The target was a HIT domain-containing protein from Sar, and the sequence used here may represent only one domain of it.

Target sequence: MLGAGVRDTDPPTLFDKIISGEIPAAIVKQDDKMMAFKDINPAGPAHVLIIPKDRNGLTRLGKASVEHKEILGHLMVTAAEISNDKSLGFGDGARIVVNDGPDGGQEVMHLHVHVIGGRAMQWPPG

Starting antibody Fv, VH and VL: VH: EVQLVESGGGLVQPGGSLRLSCAASGFTFEDDSMVWVRQAPGKGLEWVAFIGPDGELKYYADTMKGRFTISRDNSKNTLYLQMNSLRAEDTAVYYCTRKPLFGPPTNVWGQGTLVTVSS VL: DIQMTQSPSSLSASVGDRVTITCSASSSVFEIYWYQQKPGKSPKPWIYRTDNLESGVPSRFSGSGSGTDFTLTISSLQPEDFATYYCQHRDRHRWTFGQGTKVEIK

This is the structural model for those sequences.
């Protein structure tokens, strides 16, 4: 099929090094499609990042297309599971954030979902 | 051993320009965000600017906005600060430091480079 | 923007004294950092994430606090602790420093 297997030609990111184990991370959950690990610069008492193991062109959320529905859904279900995990400091809700591109403050060009909680979240975000 | 070495400081007249460099070694430079911090003589620490790992995301303190440009060259493991329209109040020692995104922090500051803005 | 205010600006104390430096944020923050700086030297990271000592920092140092009020404590002041101490808050991309507290040994 055109483009499917060659869509992601961007250089590896820090998150690829975490997936491979080259850089250690505090992994809280993973499967064959995603990895969830603690943010080392937390924005709250509980802060977890969820990433796809295969970036598949998802340098940022703005690159998503219909082919990404399944992985994006999986990431959101994973966020729900994490936000209910009292052992991680969640359970009373969380703010789920995707920073998209420069205006969103995205530092790593590898789609990642933040789950932030363990405290009341303020409005506006940011 | 993680090392950061600032250079490019010197004496410059008001309105002039100067480019600072920060040479990095002992870590994977392209994995980290980088920061400039300055300290005027006898004064405290003041954050100047931030740059993300790929050089795209940049933030500046309000007083430097429009006059200073942070940049990086990952192929040379070097961070830069281009300073234009310099003023007497920009006189300071300028430090670079890293902001690791993940992994154990190797929290190192450079030795600093002095910028003196005087007639 | 969050302002960090340290108290006192300076202090003198004797070897063996317990010394407490405070850092107050203008609004609630999750965690702060501390640095030690000796004259003519660059700042050294000292305490990270409020209460974790950096490698090589003597156990007489401790950090504590939450919300708007944080402290650095030296349980038994030693001559080598003469320095200026800075607190810092980190927004994800922006850093804010306290004005510093100079500790002098009598």
């Amino acid at each position: 099929m055109l483009g499917a297997g060659v869509r992601d030609t961007d250089p590896p990111t820090l998150f690829d090094k975490i997936i491979s184990g080259e850089i250690p991370a505090a992994i809280v959950k993973q499967d064959d499609k995603m990895m969830a690990f603690k943010d080392i610069n937390p924005a709250g008492p509980a802060h977890v990042l969820i990433i796809p193991k295969d970036r598949n062109g998802l340098t940022r959320l703005g690159k998503a297309s219909v082919e990404h529905k399944e992985i994006l859904g999986h990431l959101m279900v994973t966020a729900a599971e994490i936000s209910n995990d009292k052992s991680l400091g969640f359970g009373d809700g969380a703010r789920i954030v995707v920073n998209d591109g420069p205006d969103g403050g995205q530092e790593v060009m590898h789609l990642h979902v933040h789950v932030i909680g363990g405290r009341a979240m303020q409005w506006p975000p940011g | 051993e993680v090392q950061l070495v600032e250079s490019g400081g010197g004496l410059v007249q008001p309105g002039g320009s100067l480019r600072l460099s920060c040479a990095a070694s002992g870590f994977t430079f392209e994995d980290d965000s980088m920061v400039w911090v300055r300290q005027a003589p006898g004064k405290g620490l003041e954050w100047v600017a931030f740059i993300g790992p790929d050089g795209e995301l940049k933030y500046y303190a309000d007083t430097m906005k429009g006059r200073f440009t942070i940049s990086r060259d990952n192929s040379k493991n070097t961070l830069y600060l281009q300073m234009n329209s310099l003023r007497a109040e920009d006189t300071a020692v300028y430090y670079c430091t890293r902001k690791p995104l993940f992994g154990p922090p190797t929290n190192v500051w450079g030795q600093g480079t002095l910028v003196t803005v005087s007639s | 923007d969050i302002q960090m205010t340290q108290s006192p600006s300076s202090l003198s104390a004797s070897v063996g004294d317990r010394v407490t430096i405070t850092c107050s944020a203008s609004s609630s923050v999750f965690e702060i950092y501390w640095y030690q700086q000796k004259p003519g030297k660059s700042p050294k990271p000292w305490i990270y994430r409020t209460d974790n000592l950096e490698s090589g920092v003597p156990s007489r140092f401790s950090g504590s606090g939450s919300g708007t009020d944080f402290t650095l404590t030296i349980s038994s002041l030693q001559p080598e602790d003469f320095a200026t101490y800075y607190c810092q808050h980190r927004d994800r991309h922006r850093w804010t420093f306290g004005q510093g507290t100079k500790v002098e040994i009598k």

The site consisted mostly of loops, one running from Asp39 to Pro45 and another from Gly105 to Met109, with Leu14, Lys17 and Pro102 contributed by helices. Residues are numbered sequentially along each chain rather than by an antibody scheme; binder residues carry a VH or VL label, and all others belong to the target. Every structure and binding effect described here was inferred by computation, and none was observed experimentally.

## Variant 1: VH Thr28 and VL Arg92

The variant combining VH threonine 28 to glutamate with VL arginine 92 to leucine was predicted to leave the binder far less able to bind the target. In the starting design, VH Thr28 in CDR-H1 only grazed Lys17, whereas VL Arg92 in CDR-L3 formed a salt bridge with Asp39. Leucine cannot supply that charge, which offered a plausible explanation. However, the complex could not be modelled reliably and the two effects were not separated. The starting design was retained.

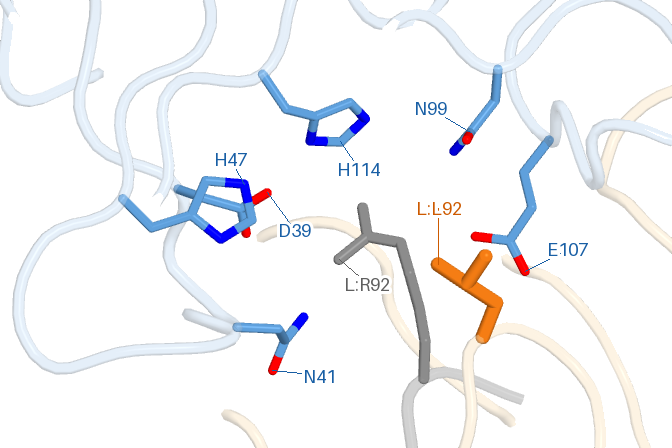
VL arginine 92 to leucine near Asp39, Asn41 and Glu107, with the old side chain in gray, the new one in orange and target residues in blue. Dashes in these pictures mark polar contacts in a single prediction; the text counts only contacts that most of the models share.

## Variant 2: VL Glu31

Introduced into the starting design, VL glutamate 31 to glutamine produced a predicted gain in binding. This CDR-L1 residue made only marginal contact with Pro42 before and after, so the contacts did not explain the gain. Removing a negative charge may have suited a site containing the acidic Asp39 and Glu107. The variant became the best design so far.

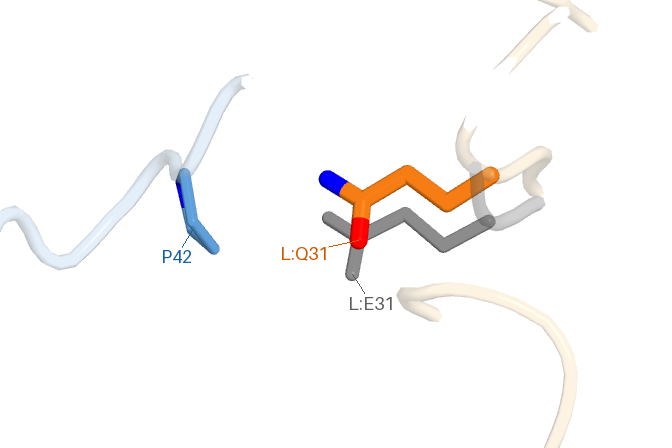
VL glutamate 31 to glutamine beside Pro42.

## Variant 3: VH Glu30 and VL Phe30

With VH glutamate 30 to serine and VL phenylalanine 30 to glycine, computed binding came out weaker than for the best design so far. Neither residue at VH 30, in CDR-H1, held a steady contact. VL Phe30 in CDR-L1, by contrast, had lain against Pro42, Ala43, Gly44 and Pro45, a stretch that glycine hardly reached. VL Gln31 gained contacts with Pro42 and the Ile40 backbone, and VL Arg92 with Asp39, while VL Arg49 lost its hydrogen bond to Ile40. Loss of the ring was the likelier cause, though it was not isolated here. Both mutations were discarded.

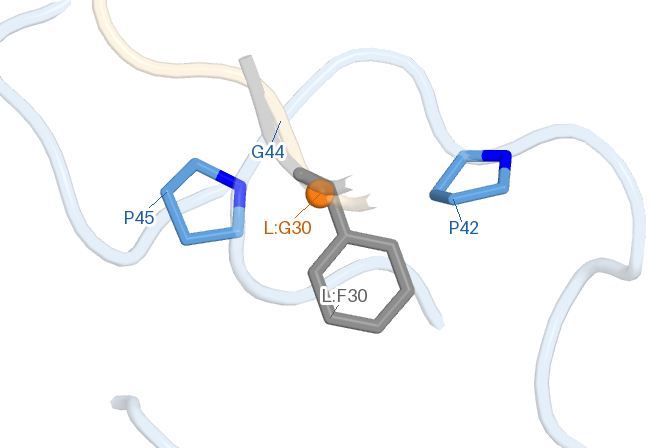
VL phenylalanine 30 to glycine near Pro42, Gly44 and Pro45, with the old binder laid onto the new pose.

## Variant 4: VH Ser33

The binding prediction for VH serine 33 to leucine was a loss. The serine, in CDR-H1, had hydrogen-bonded to Glu107; leucine rested against the same residue but offered its carboxylate no polar partner. Contacts also disappeared between VH Phe50 and Glu107, VL Phe30 and Pro42, and VL His93 and the Gly105 backbone. The position therefore appeared to need a small hydrogen-bond donor, and the serine was kept.

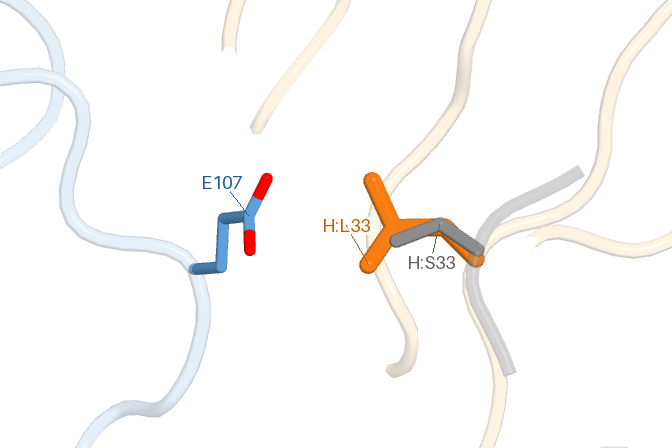
VH serine 33 to leucine beside Glu107.

## Variant 5: VH Ser33 and VL His93

Affinity with VH serine 33 to aspartate and VL histidine 93 to tyrosine was estimated to be far lower than that of the best design so far. Both original residues had engaged Glu107, and VL His93 in CDR-L3 had also packed against Gly105 and hydrogen-bonded to its backbone. No dependable model of the new complex emerged. Aspartate might have repelled Glu107, and the larger tyrosine might have fitted poorly, but neither explanation could be singled out. The pair was not adopted.

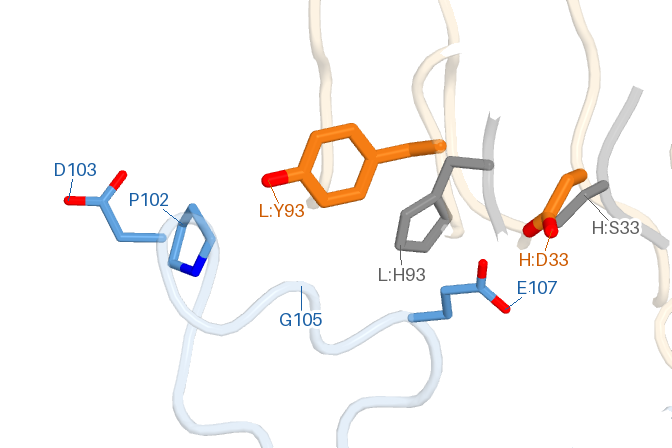
VL histidine 93 to tyrosine and VH serine 33 to aspartate, with Pro102, Asp103, Gly105 and Glu107.

## Variant 6: VH Lys99 and VL Arg49

Predicted binding improved with VH lysine 99 to arginine and VL arginine 49 to methionine. In CDR-H3, arginine preserved the salt bridge that lysine had made with Glu107, and its broad guanidinium group is well suited to a carboxylate. In CDR-L2, methionine exchanged a hydrogen bond to the Ile40 backbone for nonpolar contact with Pro42. Either could have contributed, and both were carried forward in the new best design so far.

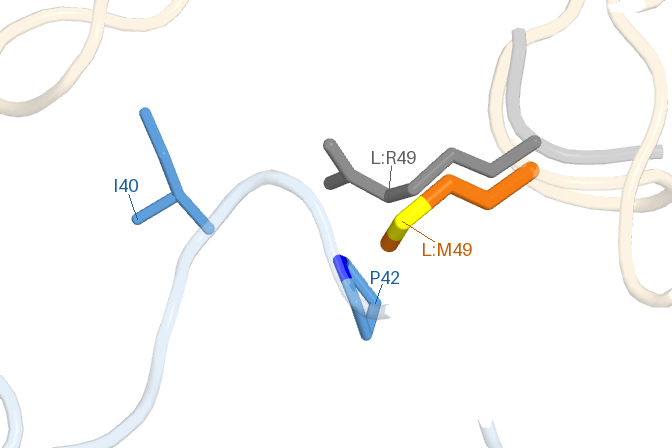
VL arginine 49 to methionine beside Ile40 and Pro42.

## Variant 7: VH Asp31 and VH Phe102

The variant with VH aspartate 31 to threonine and VH phenylalanine 102 to leucine was expected to be much less able to bind. Threonine in CDR-H1 still touched Leu14 but gave up the packing and salt bridge that aspartate had made with Lys17. In CDR-H3, leucine maintained contact with Leu14 and Ile18, reaching Phe37 and Ile40 in place of Ile23. VH Ser33 also lost its hydrogen bond to Glu107. Since hydrophobic contact persisted, the missing polar interactions seemed the likelier cause. Neither mutation was kept.

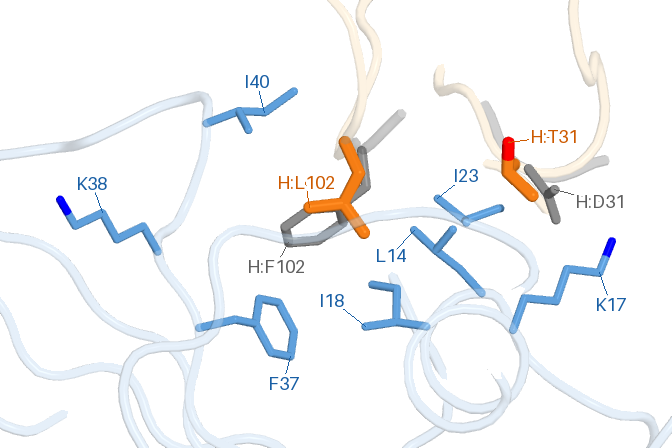
VH phenylalanine 102 to leucine and VH aspartate 31 to threonine, with Leu14, Lys17, Ile18, Ile23, Phe37 and Ile40.

## Variant 8: VH Asp31 and VL His93

Introduced into the best design so far, VH aspartate 31 to phenylalanine and VL histidine 93 to glutamate produced a computed loss in binding. Phenylalanine lay against Thr13, Leu14 and Lys17 but could not form the salt bridge. Glutamate replaced a hydrogen-bonding partner of Glu107 with a nearby like charge. VH Leu57 also lost contact with Glu107, although VL Gln31 gained a hydrogen bond to the Pro42 backbone. Both mutations plausibly worsened the charge match, and both were dropped.

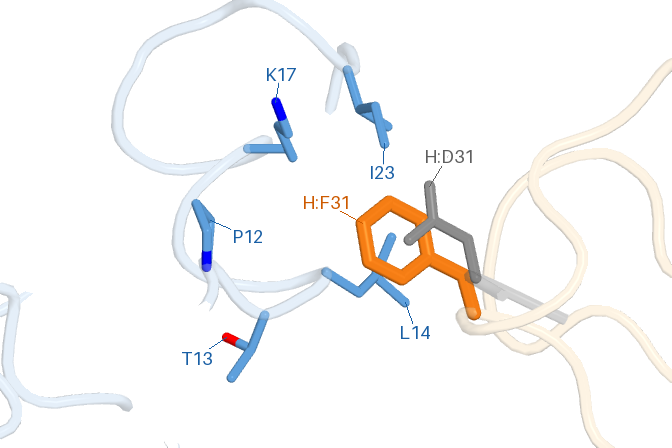
VH aspartate 31 to phenylalanine near Thr13, Leu14 and Lys17.

## Variant 9: VH Tyr59 and VH Phe102

With VH tyrosine 59 to arginine and VH phenylalanine 102 to serine, modelled binding came out stronger than for the best design so far. The tyrosine in CDR-H2 had only brushed Pro102 and Gly105, whereas arginine hydrogen-bonded to the Pro102 backbone. Serine retained contact with Leu14 while relinquishing Ile18 and Ile23, and VL Ser28 gained a backbone hydrogen bond to Gln122. A large hydrophobic residue thus seemed dispensable at VH 102, although the gain could not be assigned to either mutation. This variant became the best design so far.

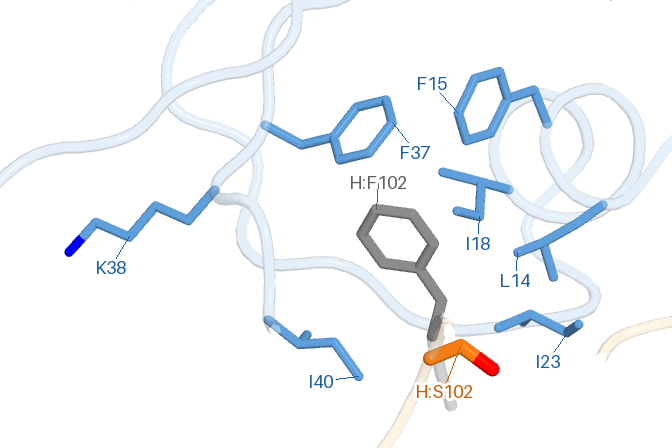
VH phenylalanine 102 to serine near Leu14, Ile18 and Ile23.

## Variant 10: VH Asp54 and VH Arg59

For VH aspartate 54 to tyrosine with VH arginine 59 to leucine, the prediction was essentially no change in binding. VH Asp54 had been at the fringe of Glu107 and Met109, and neither new CDR-H2 residue made a persistent contact. VH Glu56 gained contact with Met109, while VH Leu57 lost Glu107. The hydrogen bond from VH Arg59 to Pro102 was therefore either inessential or compensated for. The design was left unchanged.

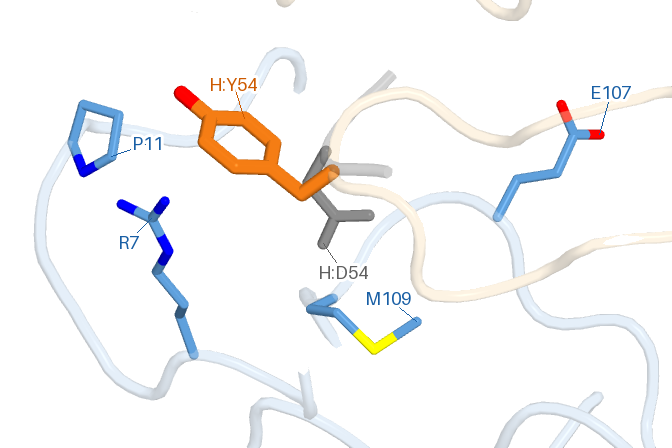
VH aspartate 54 to tyrosine, with Glu107 and Met109.

## Variant 11: VL Phe30

The affinity of the VL phenylalanine 30 to serine variant was estimated to be lower than that of the best design so far. Serine hydrogen-bonded to the backbone of Pro42 and Gly44, but of the ring's packing across Pro42 to Pro45 it retained only that with Gly44. VL Gln31 gained contact with Pro42, and VL Ser28 lost its bond to Gln122. Together with the glycine variant, this suggested that the proline-rich loop favored a broad nonpolar surface over added hydrogen bonds. The phenylalanine stayed.

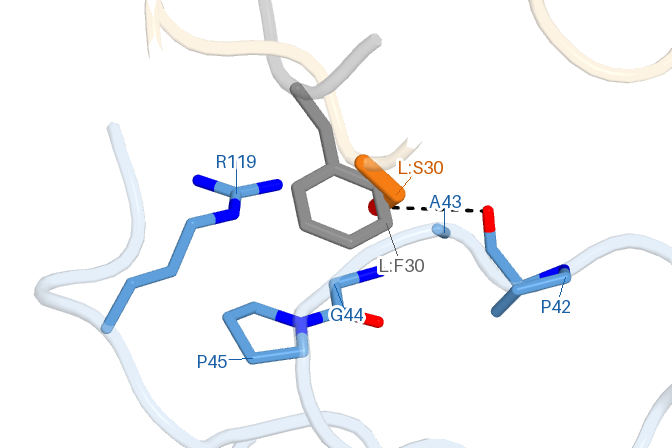
VL phenylalanine 30 to serine beside Pro42, Ala43, Gly44 and Pro45.

## Variant 12: VL Gln31

Predicted binding held with VL glutamine 31 to valine. Neither side chain made a lasting contact with the target. The similar behavior of two quite different neutral residues was consistent with the earlier gain having come from removal of the glutamate's charge. Glutamine was retained.

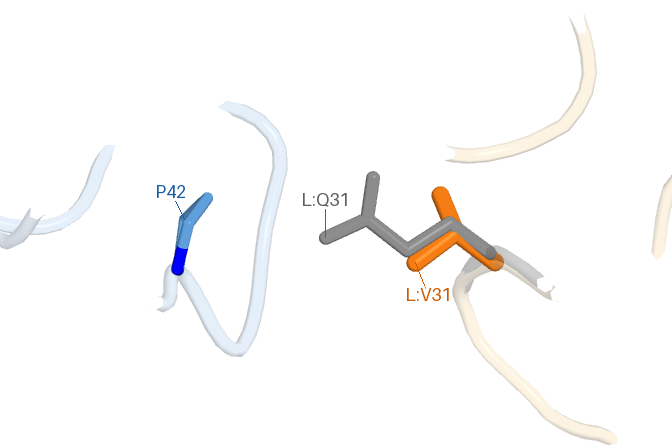
VL glutamine 31 to valine near Pro42.

## Variant 13: VH Asp31 and VH Arg99

The variant carrying VH aspartate 31 to asparagine and VH arginine 99 to glycine was predicted to be less able to bind. Asparagine kept contact with Leu14 but reduced the Lys17 salt bridge to a hydrogen bond. Glycine abandoned both the arginine's salt bridge with Glu107 and its packing against Asn41. VL Ser28 again lost its bond to Gln122, and new contacts from VH Glu56 to Met109 and VH Leu101 to Glu107 apparently did not compensate. Either lost charge pair could have been responsible, and neither mutation was adopted.

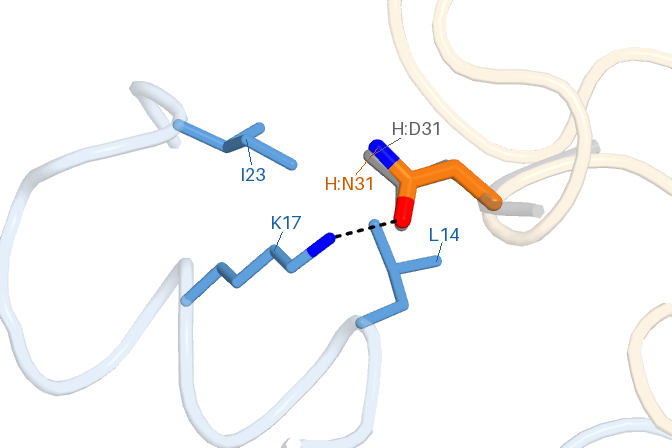
VH aspartate 31 to asparagine near Leu14 and Lys17.

## Variant 14: VH Ser33 and VH Phe50

Introduced into the best design so far, VH serine 33 to tyrosine and VH phenylalanine 50 to lysine produced a large predicted loss in binding. Tyrosine, like leucine before it, replaced the hydrogen bond to Glu107 with packing. Lysine in CDR-H2, despite its complementary charge, scarcely reached the glutamate against which phenylalanine had rested. VL Arg92 gained packing against Glu107, but VH Pro53 lost it, and VH Asp31 no longer packed against Leu14 or Lys17. The pair appeared to disturb the fit well beyond its own positions and was discarded.

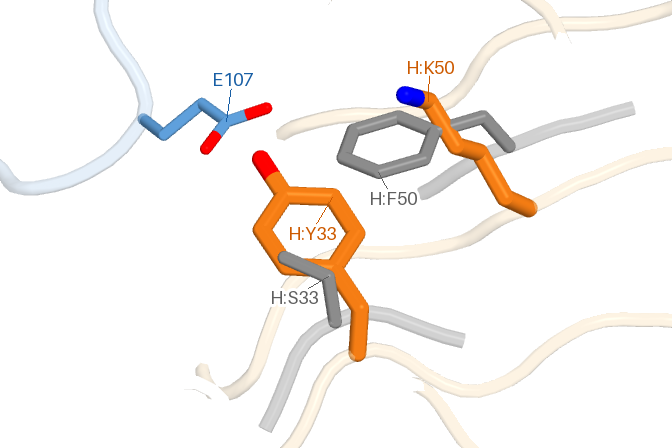
VH serine 33 to tyrosine and VH phenylalanine 50 to lysine around Glu107.

## What the predictions favored

The best design overall was variant 9, which had a confidently modelled interface and was predicted to bind far better than the starting design. It carried VL glutamate 31 to glutamine, VL arginine 49 to methionine, VH tyrosine 59 to arginine, VH lysine 99 to arginine and VH phenylalanine 102 to serine.

Final design: VH: EVQLVESGGGLVQPGGSLRLSCAASGFTFEDDSMVWVRQAPGKGLEWVAFIGPDGELKRYADTMKGRFTISRDNSKNTLYLQMNSLRAEDTAVYYCTRRPLSGPPTNVWGQGTLVTVSS VL: DIQMTQSPSSLSASVGDRVTITCSASSSVFQIYWYQQKPGKSPKPWIYMTDNLESGVPSRFSGSGSGTDFTLTISSLQPEDFATYYCQHRDRHRWTFGQGTKVEIK

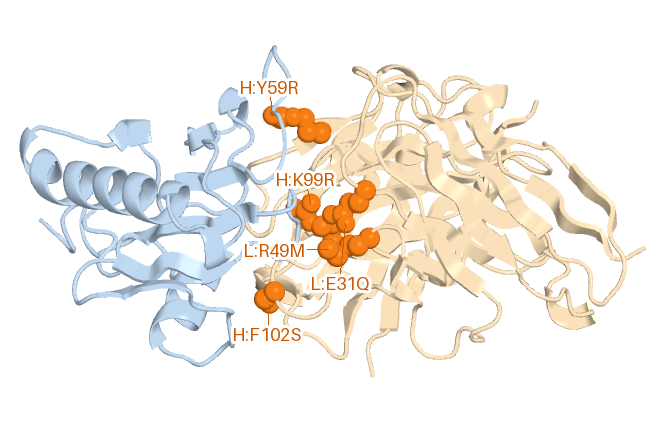
The whole final complex, with the target in pale blue, the binder in pale orange and side chains that differ from the start as orange spheres.

The predictions favored an interface centered on Glu107, with positive charge from VH Arg99 and VL Arg92, hydrogen bonds from the small VH Ser33 and from VL His93, and packing from VH Phe50, Pro53 and Leu57. VL Arg92 also paired with Asp39. On the helix bearing Leu14 and Lys17, they favored an acidic residue at VH 31, although every replacement there accompanied another mutation. The loop from Pro42 to Pro45 was best served by nonpolar cover from VL Phe30, with VL Met49 alongside and a neutral residue at VL 31. VH 59 and VH 102 appeared more permissive.

The changes to avoid, on these predictions, were bulk at VH 33, acidic residues facing Glu107, small side chains at VL 30, and removal of the charges paired with Lys17, Asp39 and Glu107.